The target is the addiction module toxin RelE from Cyclobacteriaceae.

Target sequence: MKVNVQLSKEAENDVLESFRWYESAKKGLGDEFLERLDFALNVIGENPVAYSFRYKKLVRAYPMNQFPFLILYIVKEGFVDVISIFHTSQNPKVWKKRI

Starting nanobody, numbered sequentially along the chain: QVQLVESGGGLVQPRGSLRLSCAASGFTFMLNSMSWYRQAPGKEREMVSTISLAGVSTNYSDSVKGRFTISRDNAKNTVYLHMNSLKPEDTAVYYCNAPNRPDIPWGQGTQVTVSS

Computed backbone of the complex, before any changes:
């Protein structure tokens, strides 16, 4: 029923970098970021194909609530591969090189 | 090098308390939900409790709800199970696991024995 959602190593690093940035901005804000991320990953796992393609009918995007990030992911056999946790003000080249 | 190490079990009287710990290494702990499971002799391993990445969302089996509390410390890569009002039927080996990471092997577990 629920599809396993996995973060790539690069996506894990994206989360850690953002977590540290938010914690440095305000104690506890990183935890709020993680909470919104966890919610989003669960929603993606419930219906991975519910969100529109962002790139070449391959990469889908989930817009995070309350934080200016997209979760960029590919639906694979038996799991979802999250390739990037992408800040919407950054250059898309950051994640296109990961494909 | 990926490893989960449970500790804190022991022999305890009914209505007693214990705190179990699970130390994680070799993977990015704070990016994985964590669960406690238990297995009593002759029974299948069953889920006891689950906790989300930031520790905000928790879930408990009906048999432990109101008596057990799961928590985590992401700075220490550790998940805990605070067990209160213990009963003989809580006697089991307790394990932690990351449910979304089936590649992570089970640890040896920690024995909890509640005297009758």
């Amino acid at each position: 029923m629920k599809v396993n959602v996995q973060l790539s190593k690069e996506a894990e690093n994206d989360v850690l970098e953002s977590f540290r940035w938010y914690e440095s901005a305000k104690k506890g804000l990183g935890d709020e970021f993680l909470e919104r991320l966890d919610f989003a990953l669960n929603v993606i796992g419930e219906n991975p194909v519910a969100y529109s393609f962002r790139y070449k009918k391959l990469v889908r995007a989930y817009p995070m609530n309350q934080f200016p990030f997209l979760i960029l992911y590919i639906v694979k056999e038996g799991f979802v591969d999250v390739i990037s946790i992408f800040h919407t003000s950054q250059n898309p080249k950051v994640w296109k090189k990961r494909i | 090098q990926v490893q989960l190490v449970e500790s804190g079990g022991g022999l305890v009287q009914p209505r007693g308390s214990l705190r179990l710990s699970c130390a994680a290494s070799g993977f990015t702990f704070m990016l994985n939900s964590m669960s406690w499971y238990r297995q009593a002799p002759g029974k299948e391993r069953e889920m006891v409790s689950t906790i989300s990445l930031a520790g905000v969302s928790t879930n408990y089996s009906d048999s432990v709800k109101g008596r057990f509390t799961i928590s985590r410390d992401n700075a220490k890569n550790t998940v805990y199970l605070h067990m209160n009002s213990l009963k003989p039927e809580d006697t089991a080996v307790y394990y932690c696991n990351a449910p979304n990471r089936p590649d992570i092997p089970w640890g040896q577990g920690t024995q909890v024995t509640v005297s009758s």

All structures and binding effects here are computed predictions, not experimental measurements.

## Design 1: positions 30, 53 and 100

The binder takes Met30Phe in CDR1, Leu53His in CDR2 and Asn100Ser in CDR3, and scores far below the starting design, our current lead. Originally, Met30 packs against target Leu16, Phe19 and Leu34, Leu53 rests on target Asp38, and Asn100 makes a backbone hydrogen bond with target Asn4. The variant has no reliable placement, so the cause is unclear.

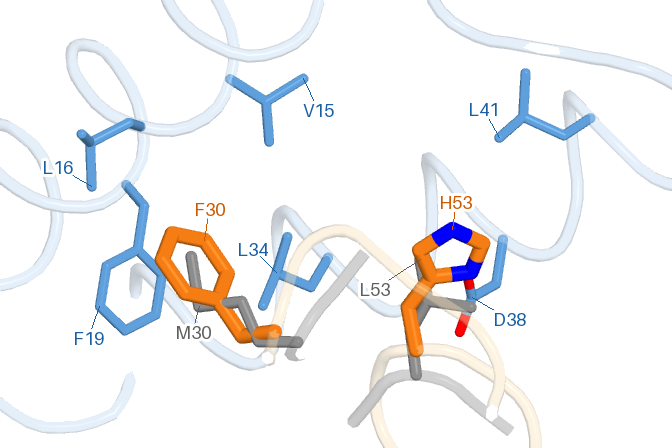
Met30Phe and Leu53His near target Leu16, Phe19, Leu34 and Asp38, with old side chains gray, new ones orange and target residues blue. Dashes in these pictures mark polar contacts in a single prediction; only those that persist from model to model count as bonds in the text.

## Design 2: positions 30 and 54

Met30Ala with Ala54Ser in CDR2 gives a large predicted loss. Ala54 only grazes target Asp31, Leu34 and Glu35, whereas Met30 covers a hydrophobic patch. Shortening it may leave that patch bare, but the new pose is too uncertain to tell.

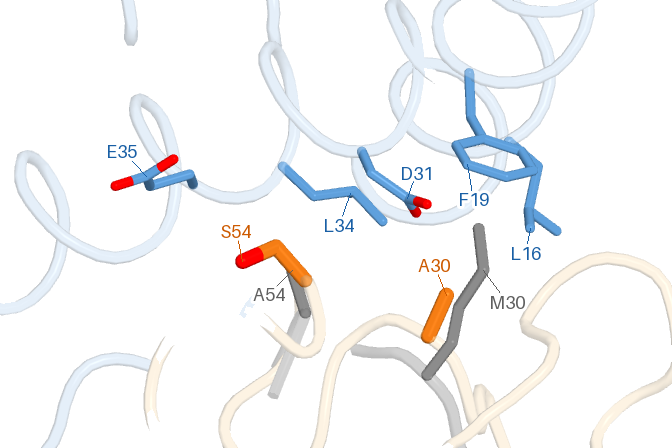
Met30Ala and Ala54Ser with target Leu16, Phe19, Asp31, Leu34 and Glu35.

## Design 3: position 31

Leu31Phe in CDR1 ranks far lower than the current lead. The leucine nestles against target Leu7, Glu12 and Val15, while the variant finds no convincing pose. Both side chains are hydrophobic, so the ring's shape or bulk is the likely problem.

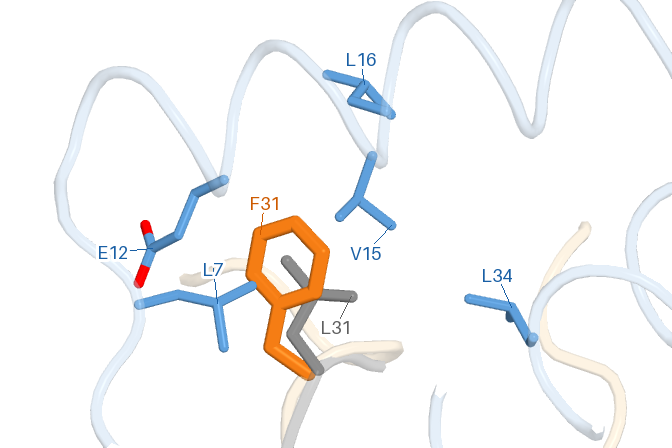
Leu31Phe with target Leu7, Glu12 and Val15.

## Design 4: positions 52 and 102

Ser52Met in CDR2 with Pro102Val in CDR3 is far inferior by the score. Ser52 only brushes target Asp38, and Pro102 target Asn4. These faint contacts do not explain why the model can no longer place the binder.

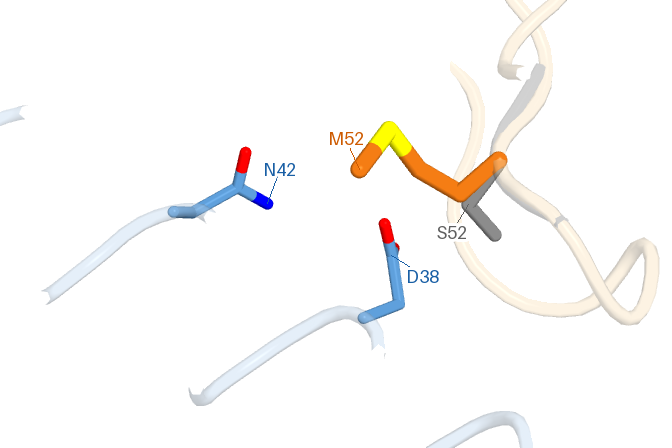
Ser52Met, overlaid on the earlier pose, near target Asp38 and Asn42.

## Design 5: positions 30 and 52

Met30Gln and Ser52Arg together score far below the current lead. Glutamine would bring a polar amide to the target's hydrophobic patch, and arginine a positive charge toward target Asp38. With no dependable pose, their effects cannot be separated.

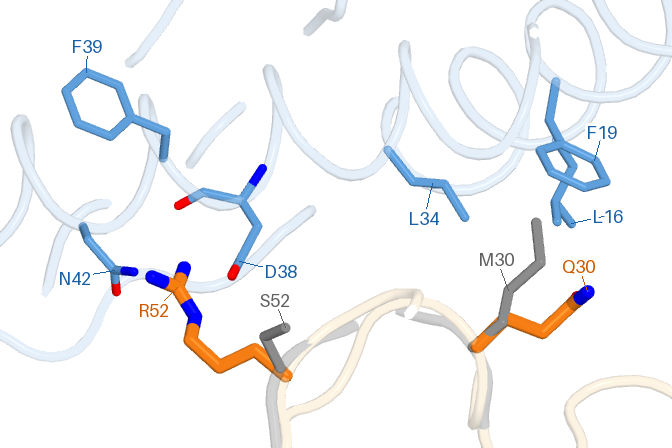
Met30Gln and Ser52Arg, overlaid on the earlier pose, with target Leu16, Phe19, Leu34 and Asp38.

## Design 6: positions 52 and 53

Ser52Ile plus Leu53Ala brings a large predicted loss, and the docking is uncertain. Alanine may be too short to replace Leu53 against target Asp38, and isoleucine offers that acid no polar partner.

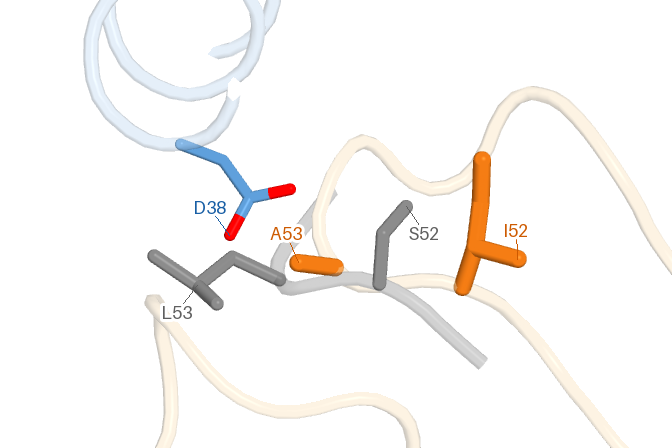
Ser52Ile and Leu53Ala beside target Asp38.

## Design 7: position 28

Thr28Ile in CDR1 ranks lower than the current lead. Threonine hydrogen-bonds to target Glu12 and packs against Leu16; isoleucine touches both but cannot make the bond. The binder shifts, bringing its Ala54 against target Leu34, which apparently does not make up for the missing hydroxyl.

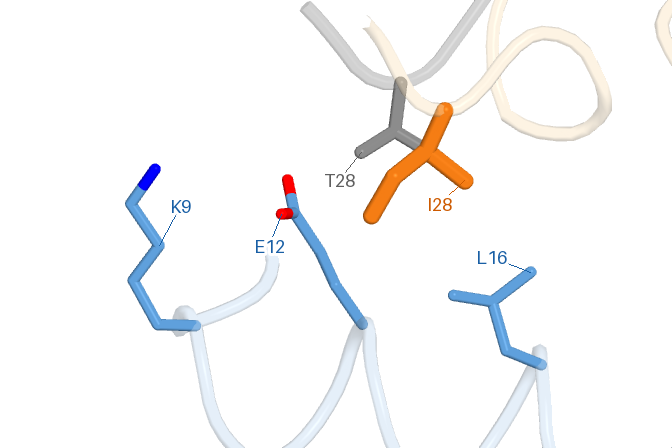
Thr28Ile with target Lys9, Glu12 and Leu16.

## Design 8: position 30

Met30Tyr alone is far inferior by the score. No trustworthy pose replaces methionine's fit against target Leu16, Phe19 and Leu34. A rigid ring with a polar tip probably suits this patch poorly.

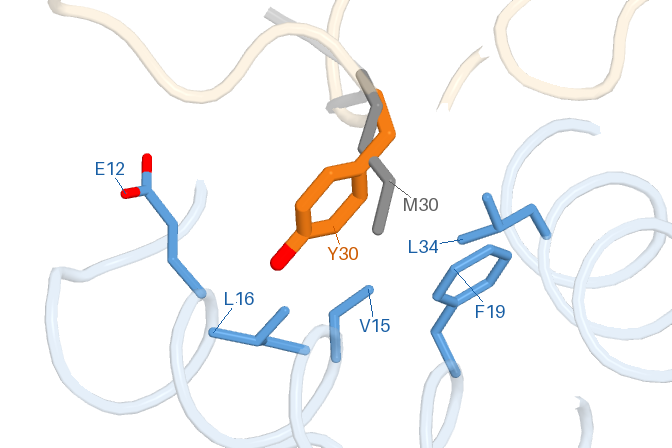
Met30Tyr with target Val15, Leu16, Phe19 and Leu34.

## Design 9: positions 53, 54 and 102

Leu53His, Ala54Leu and Pro102Glu produce a large predicted loss. The swaps replace the leucine on target Asp38, add bulk near target Leu34 and Glu35, and put a charge in CDR3. The placement is unreliable, and no single swap can be blamed.

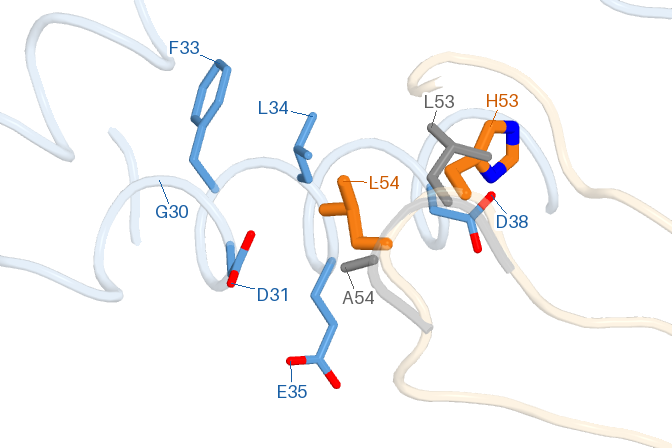
Leu53His and Ala54Leu, overlaid on the earlier pose, with target Asp31, Leu34, Glu35 and Asp38.

## Design 10: positions 31 and 56

Leu31Tyr with Val56Gly in CDR2 ranks far lower. The model cannot settle on a pose. A ring at binder position 31 may again fit badly, and glycine removes the side chain that leans on target Glu35.

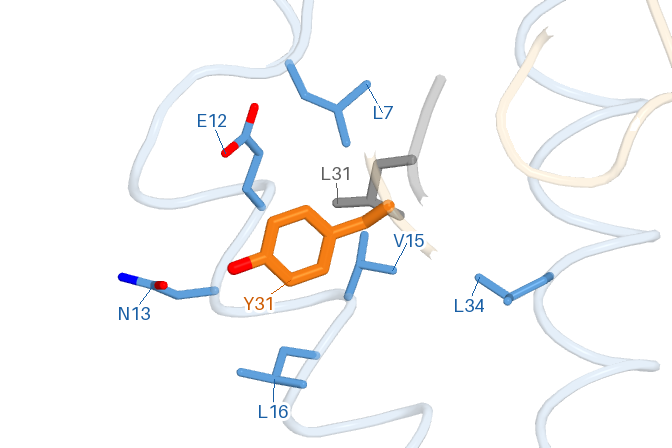
Leu31Tyr with target Leu7, Glu12 and Val15.

## Design 11: position 53

Leu53Met scores above the starting design and becomes the current lead. Methionine keeps the packing on target Asp38 and adds a backbone hydrogen bond to it. Its flexible, unbranched side chain may let the loop settle closer.

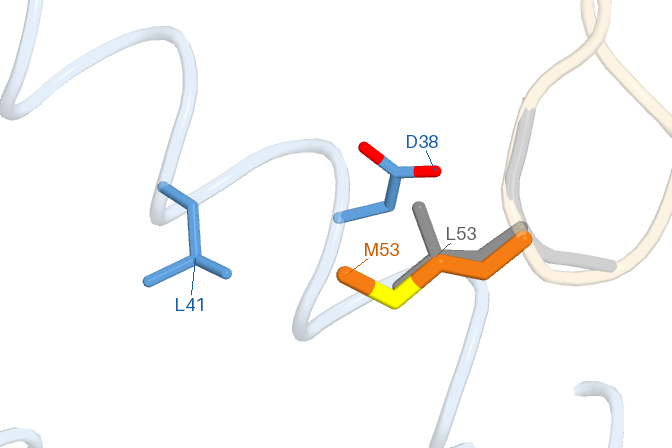
Leu53Met with target Asp38 and Leu41.

## Design 12: positions 54, 56 and 57

Ala54Arg, Val56Lys and Ser57His, all in CDR2, score far below the current lead. Arg54 and Lys56 both form salt bridges with target Glu35, but His57 loses serine's faint touch there, and binder Met53 loses its backbone bond to target Asp38. Crowding positive charges around one acid may cost more than it returns.

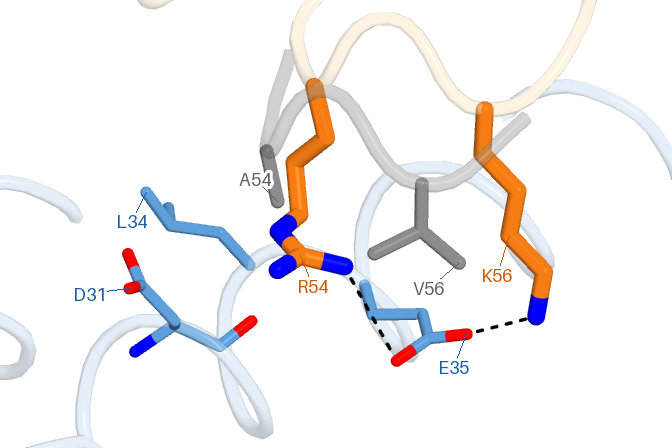
Ala54Arg and Val56Lys with target Asp31, Leu34 and Glu35.

## Design 13: positions 30 and 54

Met30Ile with Ala54Ser is a predicted gain, and both join Met53 in the current lead. Met30 had been touching target Phe19 and Leu34; Ile30 reaches Leu16 too, while Ser54 packs against target Leu34 and Glu35.

The pose shifts, letting framework Asn74 touch target Phe19 and hydrogen-bond to target Asp31. Binder Met53 gains target Leu37 but loses its backbone bond, and binder Leu31 leaves target Leu16. Ala54Ser also appeared in design 2, suggesting that the side chain at position 30 matters greatly.

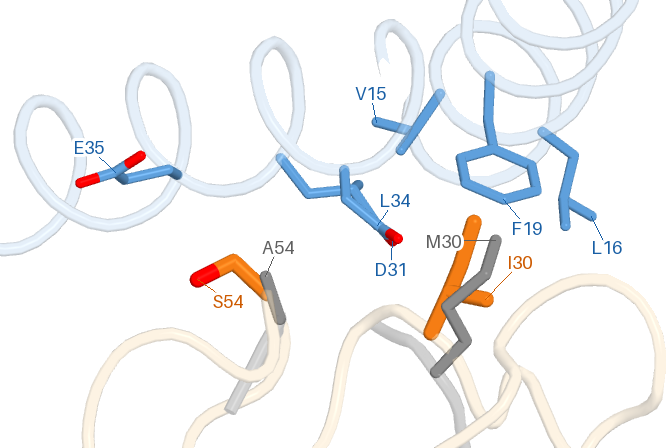
Met30Ile and Ala54Ser with target Leu16, Phe19, Leu34 and Glu35.

## Design 14: positions 32, 33 and 52

Asn32Ala and Ser33Lys in CDR1, together with Ser52Arg, are superior by the score, and all enter the current lead. Binder positions 32 and 33 make no lasting target contact before or after. Arg52 forms a salt bridge with target Asp38, which serine only brushed, and binder Ser54 gains a hydrogen bond to target Glu35, though Met53 leaves target Leu37. The bridge is a plausible cause, but no variant isolates it.

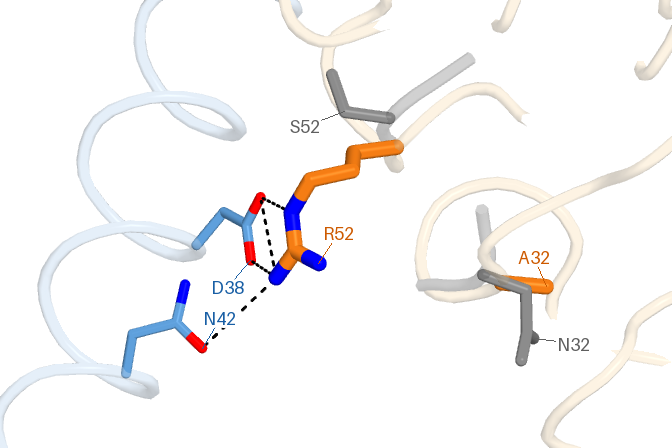
Ser52Arg and Asn32Ala, with target Asp38 and Asn42.

## Design 15: positions 31, 52 and 53

Leu31Asn, Arg52Tyr and Met53Phe rank far lower than the current lead. The binder adopts a different pose, with Asn31 touching target Leu34 instead of Leu7, Glu12 and Val15. Tyr52 trades the bridge to target Asp38 for packing on Glu35, and Phe53 keeps only target Leu34. Both loops seem to lose their anchors.

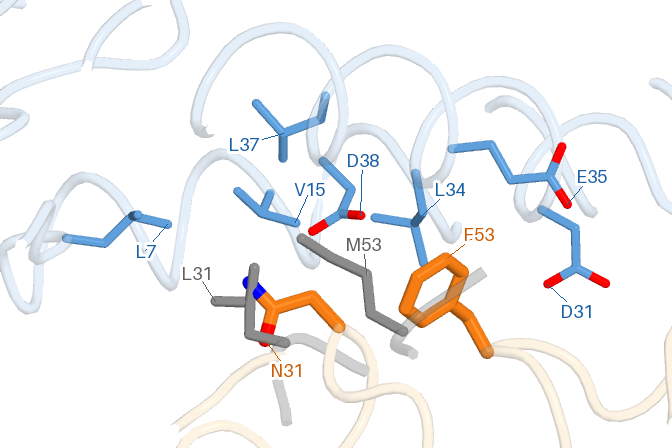
Leu31Asn and Met53Phe with target Leu7, Val15, Leu34, Glu35 and Asp38.

## Design 16: position 53

Met53Tyr gives a large predicted loss. Tyrosine leaves target Asp38 and lies against target Asp31, Leu34 and Glu35, making a backbone hydrogen bond to that Asp31. As the binder shifts, its Arg52 bridges to target Glu32 instead of Asp38, and its Lys33 pairs with target Glu35. Binder Thr28 loses target Leu16, and binder Leu31 loses target Glu12. The new salt bridges apparently cannot replace the original fit.

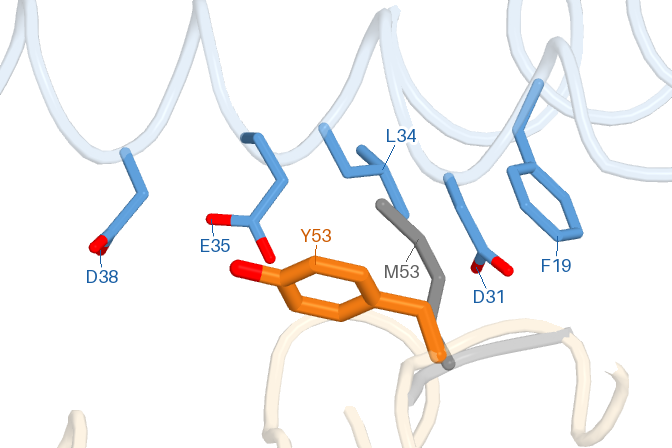
Met53Tyr, with the old binder overlaid on the new pose, near target Asp31, Leu34, Glu35 and Asp38.

## Design 17: positions 31, 52 and 54

Leu31Asp, Arg52Asn and Ser54Tyr are far inferior by the score, and no credible pose emerges. Aspartate would put a negative charge near target Glu12, asparagine cannot form a salt bridge with target Asp38, and tyrosine may crowd target Leu34 and Glu35.

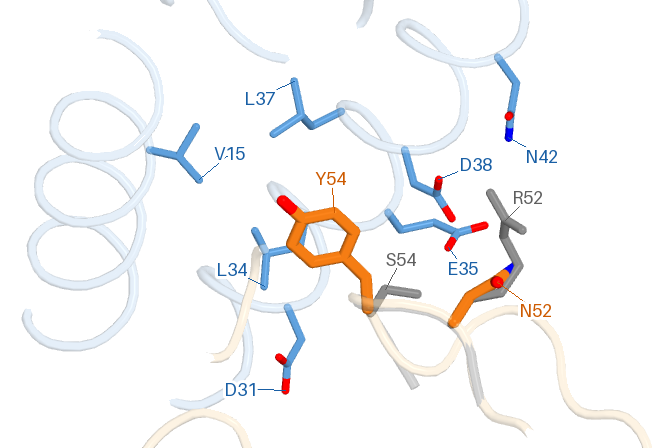
Arg52Asn and Ser54Tyr, overlaid on the earlier pose, with target Leu34, Glu35 and Asp38.

## Design 18: positions 30, 31 and 56

Ile30Leu, Leu31Val and Val56Ile score below the current lead. Leu30 keeps isoleucine's contacts and adds target Val15, and Ile56 stays on target Glu35, but the shorter Val31 no longer reaches target Leu7. Binder Thr28 also loses target Leu16, and Ser54 its hydrogen bond. Even conservative swaps seem able to loosen the fit.

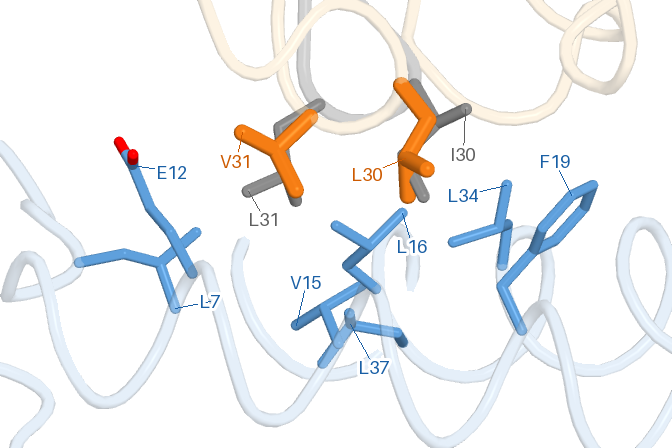
Ile30Leu and Leu31Val with target Leu7, Glu12, Val15, Leu16, Phe19 and Leu34.

## Design 19: positions 52 and 53

Arg52Tyr with Met53Tyr ranks far lower. Both rings leave target Asp38 for Glu35, to which Tyr53 hydrogen-bonds while also touching target Phe19, Asp31 and Leu34. In the shifted pose, binder Lys33 bridges to target Glu35, but binder Ile30 and Ser54 lose target Leu34, and binder Leu31 trades target Leu7 for Leu16 and Leu34. As in design 16, a ring at position 53 appears to displace the binder.

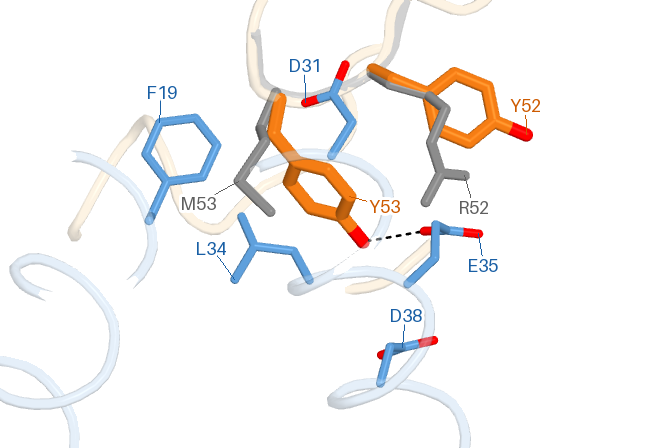
Arg52Tyr and Met53Tyr, with the old binder overlaid on the new pose, near target Phe19, Asp31, Leu34, Glu35 and Asp38.

## What the predictions favor

Design 14 is the best overall, ranking far above the start with a confidently modelled interface. It carries Met30Ile, Asn32Ala, Ser33Lys, Ser52Arg, Leu53Met and Ala54Ser.

Final sequence: QVQLVESGGGLVQPRGSLRLSCAASGFTFILAKMSWYRQAPGKEREMVSTIRMSGVSTNYSDSVKGRFTISRDNAKNTVYLHMNSLKPEDTAVYYCNAPNRPDIPWGQGTQVTVSS

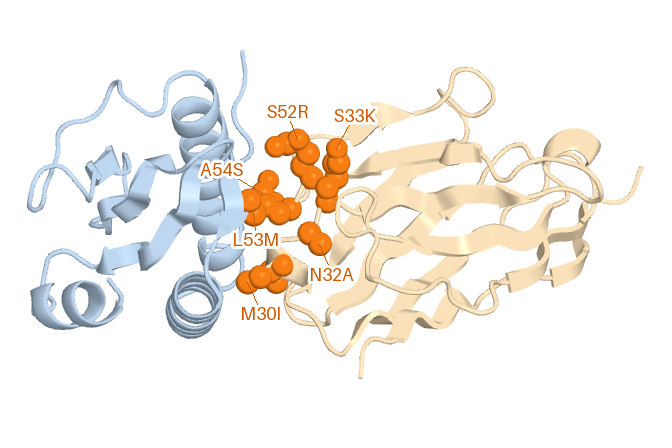
The final complex, with the target pale blue, the binder pale orange and side chains that differ from the start as orange spheres.

In CDR1, the predictions favor aliphatic side chains of moderate size: Ile30 on target Leu16, Phe19 and Leu34, and Leu31 reaching target Leu7, Glu12 and Val15. Beside them, Thr28 supplies a hydroxyl for target Glu12.

In CDR2, they favor matching the target's acidic helix with Arg52 and a flexible Met53 at Asp38, and a small polar Ser54 and compact Val56 at Glu35. Framework Asn74 adds a hydrogen bond to target Asp31. Several of these choices are supported only in combination.

The predictions argue against aromatic rings at binder positions 30, 31 and 53, short or polar replacements at 30 and 31, and clustered positive charges around target Glu35. New contacts appear worthwhile only when the hydrophobic core of the interface stays seated.